Researcher: A tyrosine sits next to a proline in a loop of our target, the PRC barrel domain of ribosome maturation factor RimM from Aquifex aeolicus.

The target sequence is: EEEYYAYELVGMEVETDKGKKLGKVERVQDMGPYDALVLDKENLLVPFVSDIVLKVDKENKKIIVKEELL

The starting minibinder is: DKEFKKLLELSEKEFAKKKKKLLKFVLKEIRKEKKDKELRFYLQELFVHLIAIKDKDKAVKQLIKVYKKIAENSPEMGKKILKVLKQ

Backbone model:
Amino acid sequence: EEEYYAYELVGMEVETDKGKKLGKVERVQDMGPYDALVLDKENLLVPFVSDIVLKVDKENKKIIVKEELL
Amino acid sequence: DKEFKKLLELSEKEFAKKKKKLLKFVLKEIRKEKKDKELRFYLQELFVHLIAIKDKDKAVKQLIKVYKKIAENSPEMGKKILKVLKQ
Repeated sequence: EEEYYAYELVGMEVETDKGKKLGKVERVQDMGPYDALVLDKENLLVPFVSDIVLKVDKENKKIIVKEELL
Repeated sequence: DKEFKKLLELSEKEFAKKKKKLLKFVLKEIRKEKKDKELRFYLQELFVHLIAIKDKDKAVKQLIKVYKKIAENSPEMGKKILKVLKQ
């Protein structure tokens, strides 16, 4: 089970598995049973769960998410 | 609300159908709401709970919490959400 601190995720660029850029993580919000990424573009919410978050690339500051479920 | 608690009595298959109806409605309303950013954000919260939470009991618990925020902010939207659940 892989864990990340919220401060590590803030500022990372979020894009879909099809290359669509959704914005950068502005903050991480506690949703109760899971955390969600709040993006700087229109306060878009992305659930930080394995079904949707496909890759967290700390070296390139990039998070890949599944477009089909969004 | 009692309509959300009725979801707990549904089979997994019946819950999935109801969830799809609510997802479709909420996504449509998120796209329509351009002025009330607070309402739009609460609608997004409802949406992400529906896609992120696998366990029915946990999902319903969070849906009730967000529904209360939506209904307080927009009683009209609250009524629309309940109508979707009654279908």

How does it meet that tyrosine?

Modeller: All structures and outcomes here are computed predictions, untested by experiment. The binder's third helix runs past the target's tyrosine, Y34, and its strand residues L45 and P47. The binder loop that follows reaches target P33 and D51.

Researcher: What does I53V do in that loop?

Modeller: This variant is expected to be a much weaker binder. I53 rests against target P33 and Y34, while valine, one carbon smaller, reaches only Y34. Binder V48 also loses its backbone hydrogen bond to Y34.

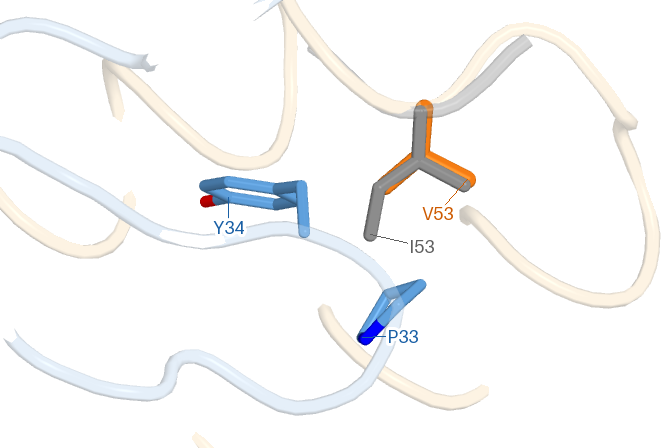
I53V beside target P33 and Y34, with the old side chain gray, the new one orange and target residues blue. Each close-up shows one of several predicted models, with close polar atoms joined by dashes; only those that persist from model to model count as bonds in the text.

Researcher: And Q44N, in the third helix?

Modeller: A much weaker binder is predicted. Glutamine hydrogen-bonds to the target backbone at N43 and L45. Asparagine keeps only the N43 bond, probably because its amide has less reach.

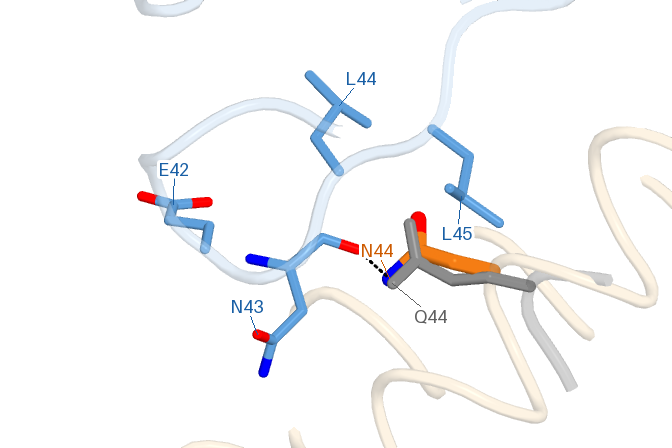
Q44N with target E42, N43, L44 and L45.

Researcher: Next door, E45Y?

Modeller: That is also expected to bind much more weakly. Glutamate hydrogen-bonds to target Q29 and lies against M31. The tyrosine variant cannot be placed reliably on the target, so its contacts offer no explanation.

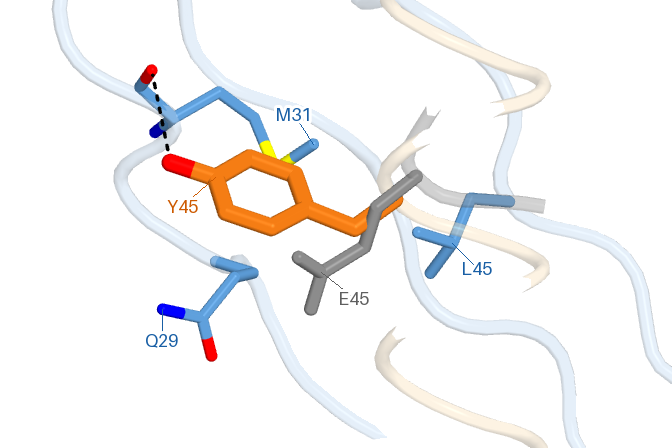
E45Y with target Q29, M31 and L45.

Researcher: What about F47R, further along the helix?

Modeller: It is expected to be a stronger binder and becomes the current lead. Phenylalanine only grazes target L69, whereas arginine hydrogen-bonds to the backbone of target L45, although binder Q44 loses its own bond there. A long hydrogen-bond donor seems more useful here than a poorly engaged ring.

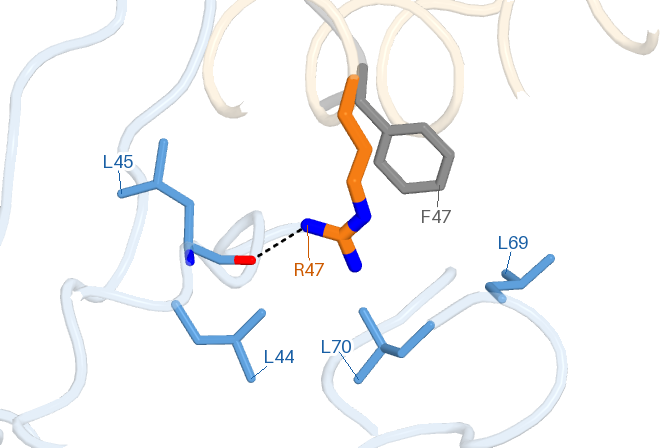
F47R with target L44, L45, L69 and L70.

Researcher: With R47 in place, how does H49L fare in the same helix?

Modeller: The prediction is a much weaker binder. Histidine lies against target M31 and Y34 and hydrogen-bonds to Y34 through its side chain. Leucine retains only the backbone bond to Y34, suggesting that the ring's shape or polarity matters.

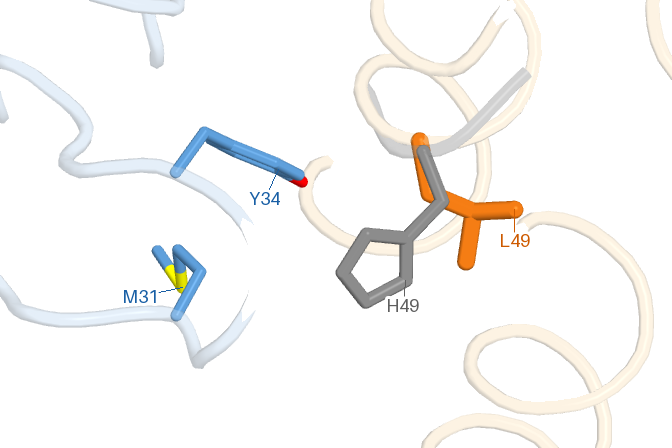
H49L with target M31 and Y34.

Researcher: And F41R, early in that helix?

Modeller: Expect a weaker binder. Phenylalanine covers target Q29, N43 and L45. Arginine gives up that packing and brings its positive charge near target R27, which probably repels it.

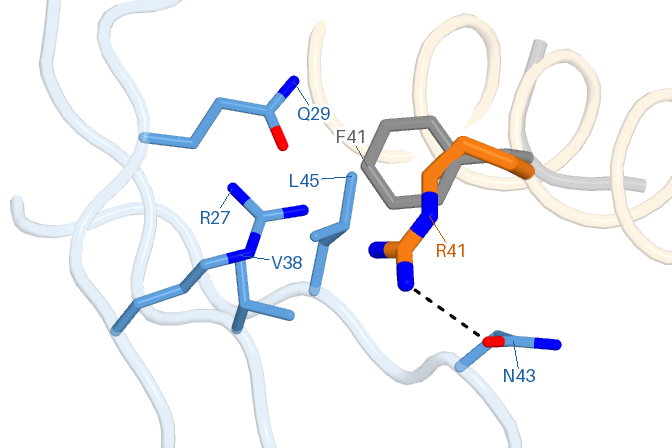
F41R with target R27, Q29, V38, N43 and L45.

Researcher: Back at position 49, what of H49F?

Modeller: Binding is predicted to be much weaker. No dependable arrangement emerges to compare with histidine's contacts at target M31 and Y34. Like leucine, phenylalanine has no side-chain hydrogen bonding, so a ring alone may be insufficient.

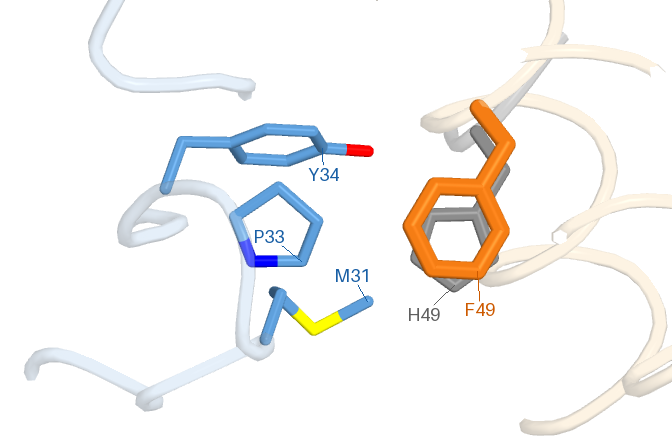
H49F with target M31, P33 and Y34.

Researcher: And I53F, in the loop?

Modeller: It comes out as a much weaker predicted binder. In the current lead, I53 touches only target Y34. Phenylalanine adds P33, while binder F41 loses target N43. These contacts do not explain so large a drop.

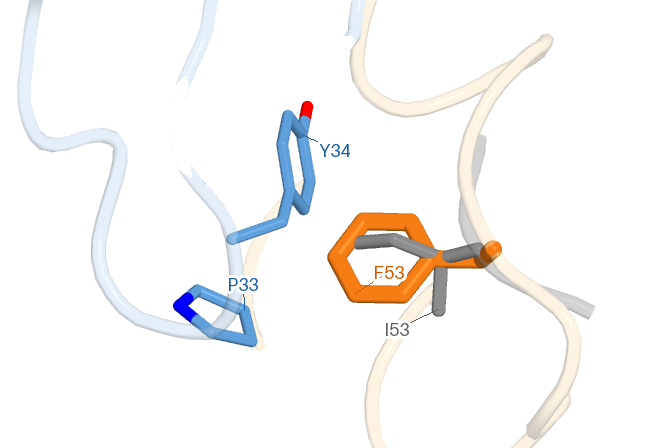
I53F with target P33 and Y34.

Researcher: What does the neighbouring mutation K54F do?

Modeller: It is expected to give a weaker binder. Lysine forms a salt bridge with target D51, while phenylalanine merely leans on that acid, presumably a poor trade. Binder F41 also loses target Q29 and N43.

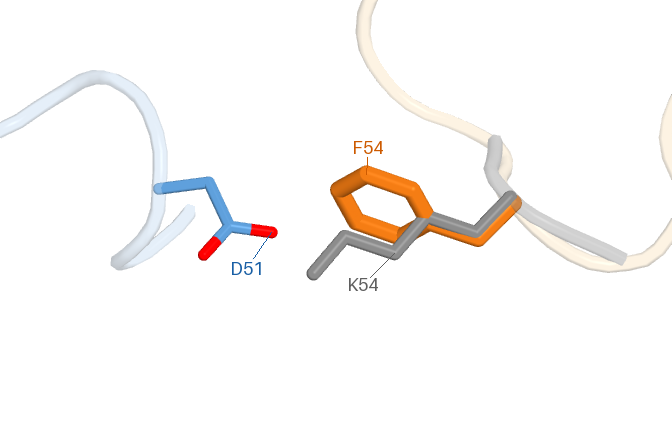
K54F with target D51.

Researcher: How about V48S, in the third helix?

Modeller: This variant is expected to be a much stronger binder, and it becomes the current lead. Valine touches target L45 and P47, with a backbone hydrogen bond to Y34. Serine nestles against Y34 and P47 and hydrogen-bonds to Y34 through its side chain. Binder Q44 regains its bond to target L45 and touches L44, and binder L27 meets target L70. A small polar residue may let the helix seat better, despite a few contacts lost elsewhere.

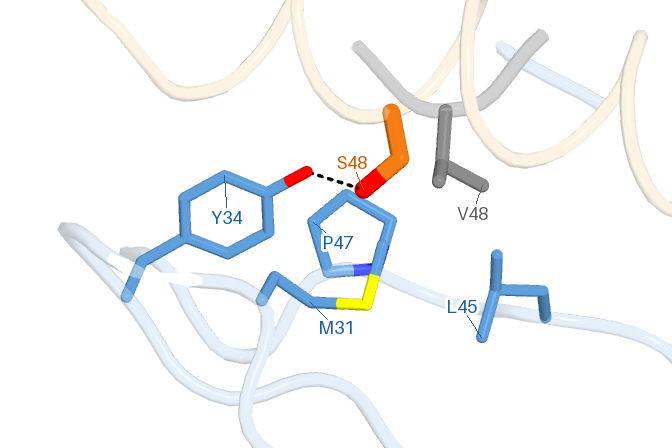
V48S with target M31, Y34, L45 and P47.

Researcher: What about L27H+Q44A+A52K+I53L, spanning the second helix, third helix and loop?

Modeller: Together they make a much weaker predicted binder, with no trustworthy placement. In the current lead, these positions touch target L70, bond to the N43 and L45 backbone, and cover P33, Y34 and V49. Alanine cannot make glutamine's bonds, but no single mutation can be blamed.

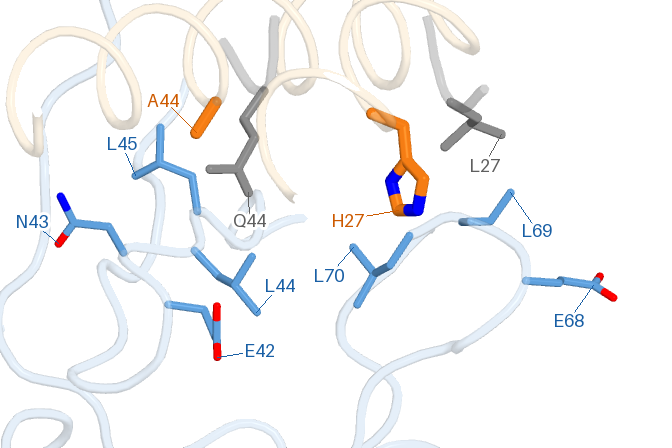
Q44A+L27H with target E42 to L45 and E68 to L70.

Researcher: And I51K, late in the third helix?

Modeller: A much weaker binder is expected. Isoleucine sits against target P47 and L69. Lysine instead lies along L69 and L70 and bonds to their backbone, while binder Q44 loses both its bonds to the target backbone. The new hydrogen bonds apparently cannot make up for the lost fit.

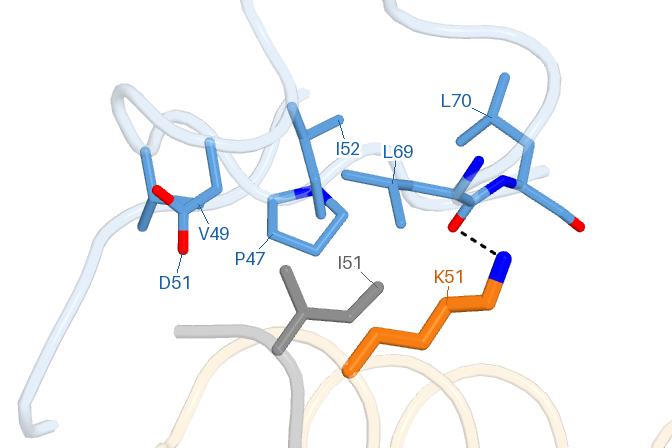
I51K with target P47, V49, D51, I52, L69 and L70.

Researcher: What follows from R40K+Y42L+S48A+Y67F, in the third and fourth helices?

Modeller: That set is predicted to bind much more weakly. R40's salt bridge with target E42 fades to a glancing contact with lysine. Alanine lacks the hydroxyl that bonds to target Y34, and binder R47 loses its bond to target L45. Binder positions 42 and 67 make no lasting contact before or after. The individual effects cannot be separated.

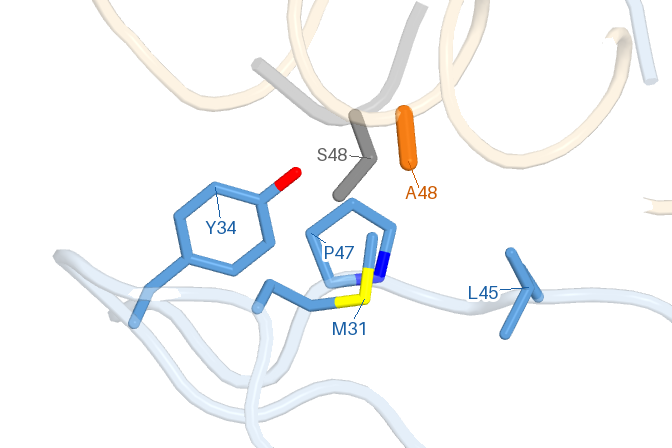
S48A with target M31, Y34, L45 and P47.

Researcher: And L27I+L46M+K58T+Q62H, across the second, third and fourth helices?

Modeller: The combination is expected to be a stronger binder and is carried forward as the current lead. Position 27 shifts from target L70 to L69. T58 rests on target P33, where lysine had no lasting contact, and H62 keeps glutamine's contact with that proline. Position 46 stays off the interface. Binder R47 adds a bond to the backbone of target L70, while S48 loses its bond to target Y34. Wider packing may help, but no mutation earns the credit alone.

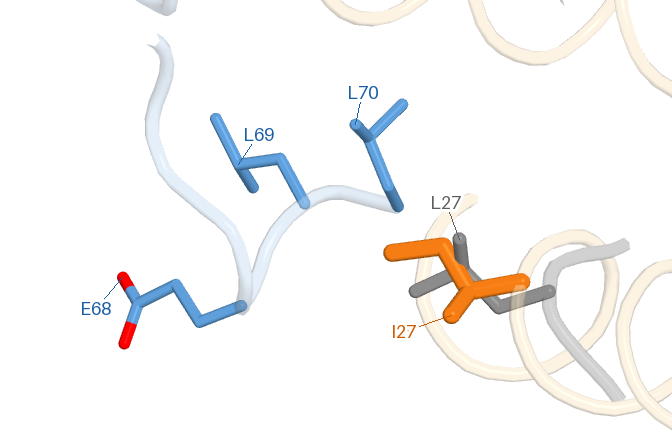
L27I with target E68, L69 and L70.

Researcher: What does R47K do in the third helix?

Modeller: The expected result is a weaker binder. Arginine bonds to the target backbone at both L45 and L70, whereas lysine bonds only at L69. The charge is unchanged, so arginine's broad guanidinium group probably matters for bridging the two segments.

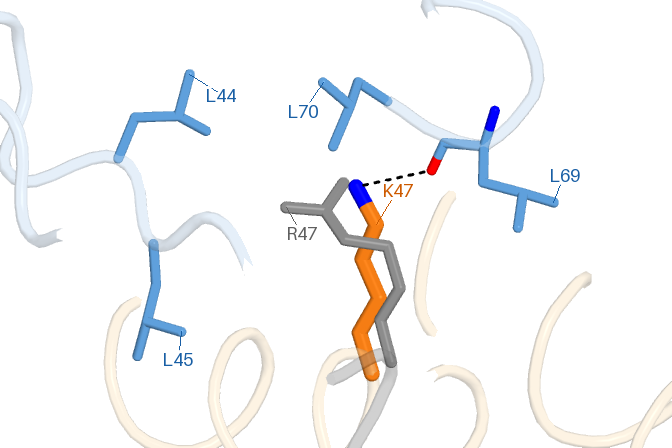
R47K with target L44, L45, L69 and L70.

Researcher: And K86R, in the fifth helix?

Modeller: Predicted binding is about the same, and the current lead stays. Neither side chain has a lasting contact with the target.

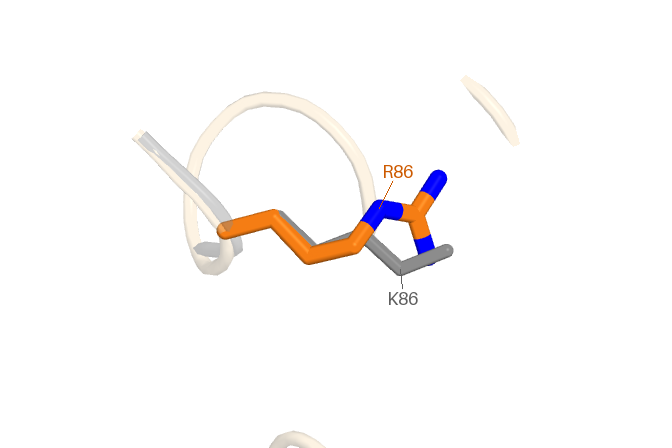
K86R, with no target residue near enough to draw.

Researcher: How does K19A+I27L+R47M+H62Q fare, across the second to fourth helices?

Modeller: It is expected to be a much weaker binder. Methionine loses arginine's bonds to the target backbone and only brushes L45, while position 27 lets go of target L69. Position 19 remains off the interface, and 62 still touches target P33. Binder S48 and I51 both lose target P47. Removing arginine plausibly contributes, though this variant does not isolate it.

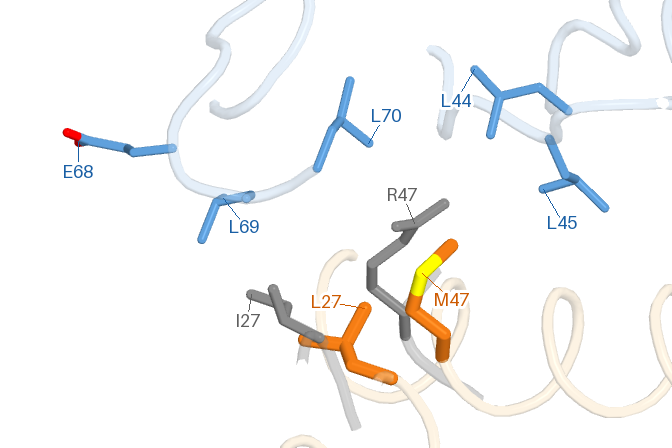
R47M+I27L with target L44, L45, E68, L69 and L70.

Researcher: And F41L+Q44M+R47M+T58V, in the third and fourth helices?

Modeller: Here too the prediction is a much weaker binder. L41 keeps target L45 but loses N43, and V58 touches target P33 as threonine does. M44 preserves packing against target L44 and L45, but neither methionine supplies the former bonds to the target backbone. That loss is a likely cause, although the mutations come together.

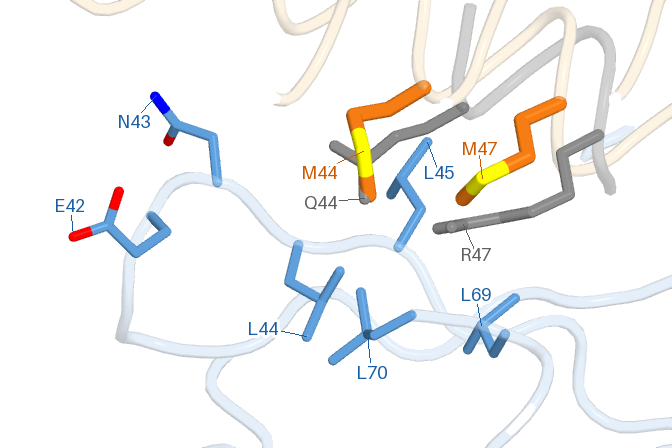
Q44M+R47M with target E42 to L45, L69 and L70.

Researcher: Which design is best overall?

Modeller: The one carrying F47R+V48S+L27I+L46M+K58T+Q62H. It is expected to be a much stronger binder than the start, and its interface is predicted with confidence.

Its sequence is: DKEFKKLLELSEKEFAKKKKKLLKFVIKEIRKEKKDKELRFYLQEMRSHLIAIKDKDTAVKHLIKVYKKIAENSPEMGKKILKVLKQ

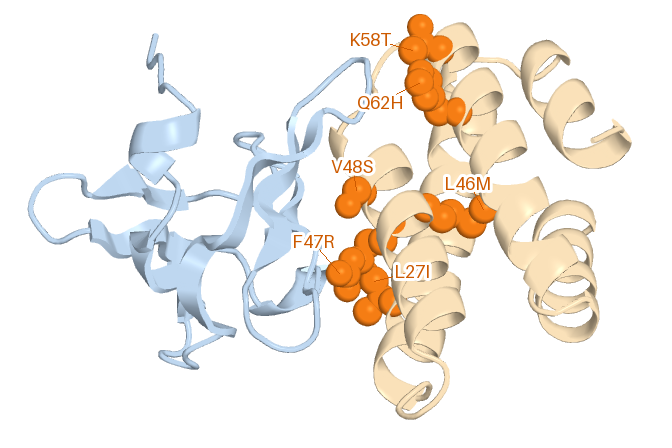
The final complex, with the target pale blue, the binder pale orange and side chains that differ from the start as orange spheres.

Researcher: So what does this target want from a binder?

Modeller: The predictions favor a helix whose long polar side chains reach the target backbone: glutamine at 44 for N43 and L45, and arginine at 47 for L45 and L70. Beside target Y34, they favor a small serine at 48, though its hydrogen bond does not always persist, and histidine's polar ring at 49.

Around these, they favor hydrophobic packing, with binder F41 on target L45, I51 on P47, and I53 on P33 and Y34. Binder E45 is best retained beside target M31, as is K54 opposite target D51. Binder I27, T58 and H62 line the edges, but have support only as part of a group.

The predictions argue against shortening Q44 or R47, resizing I53, putting positive charges at 41 or 51, and trading the polar side chains at 45, 49 or 54 for bulky, largely hydrophobic ones.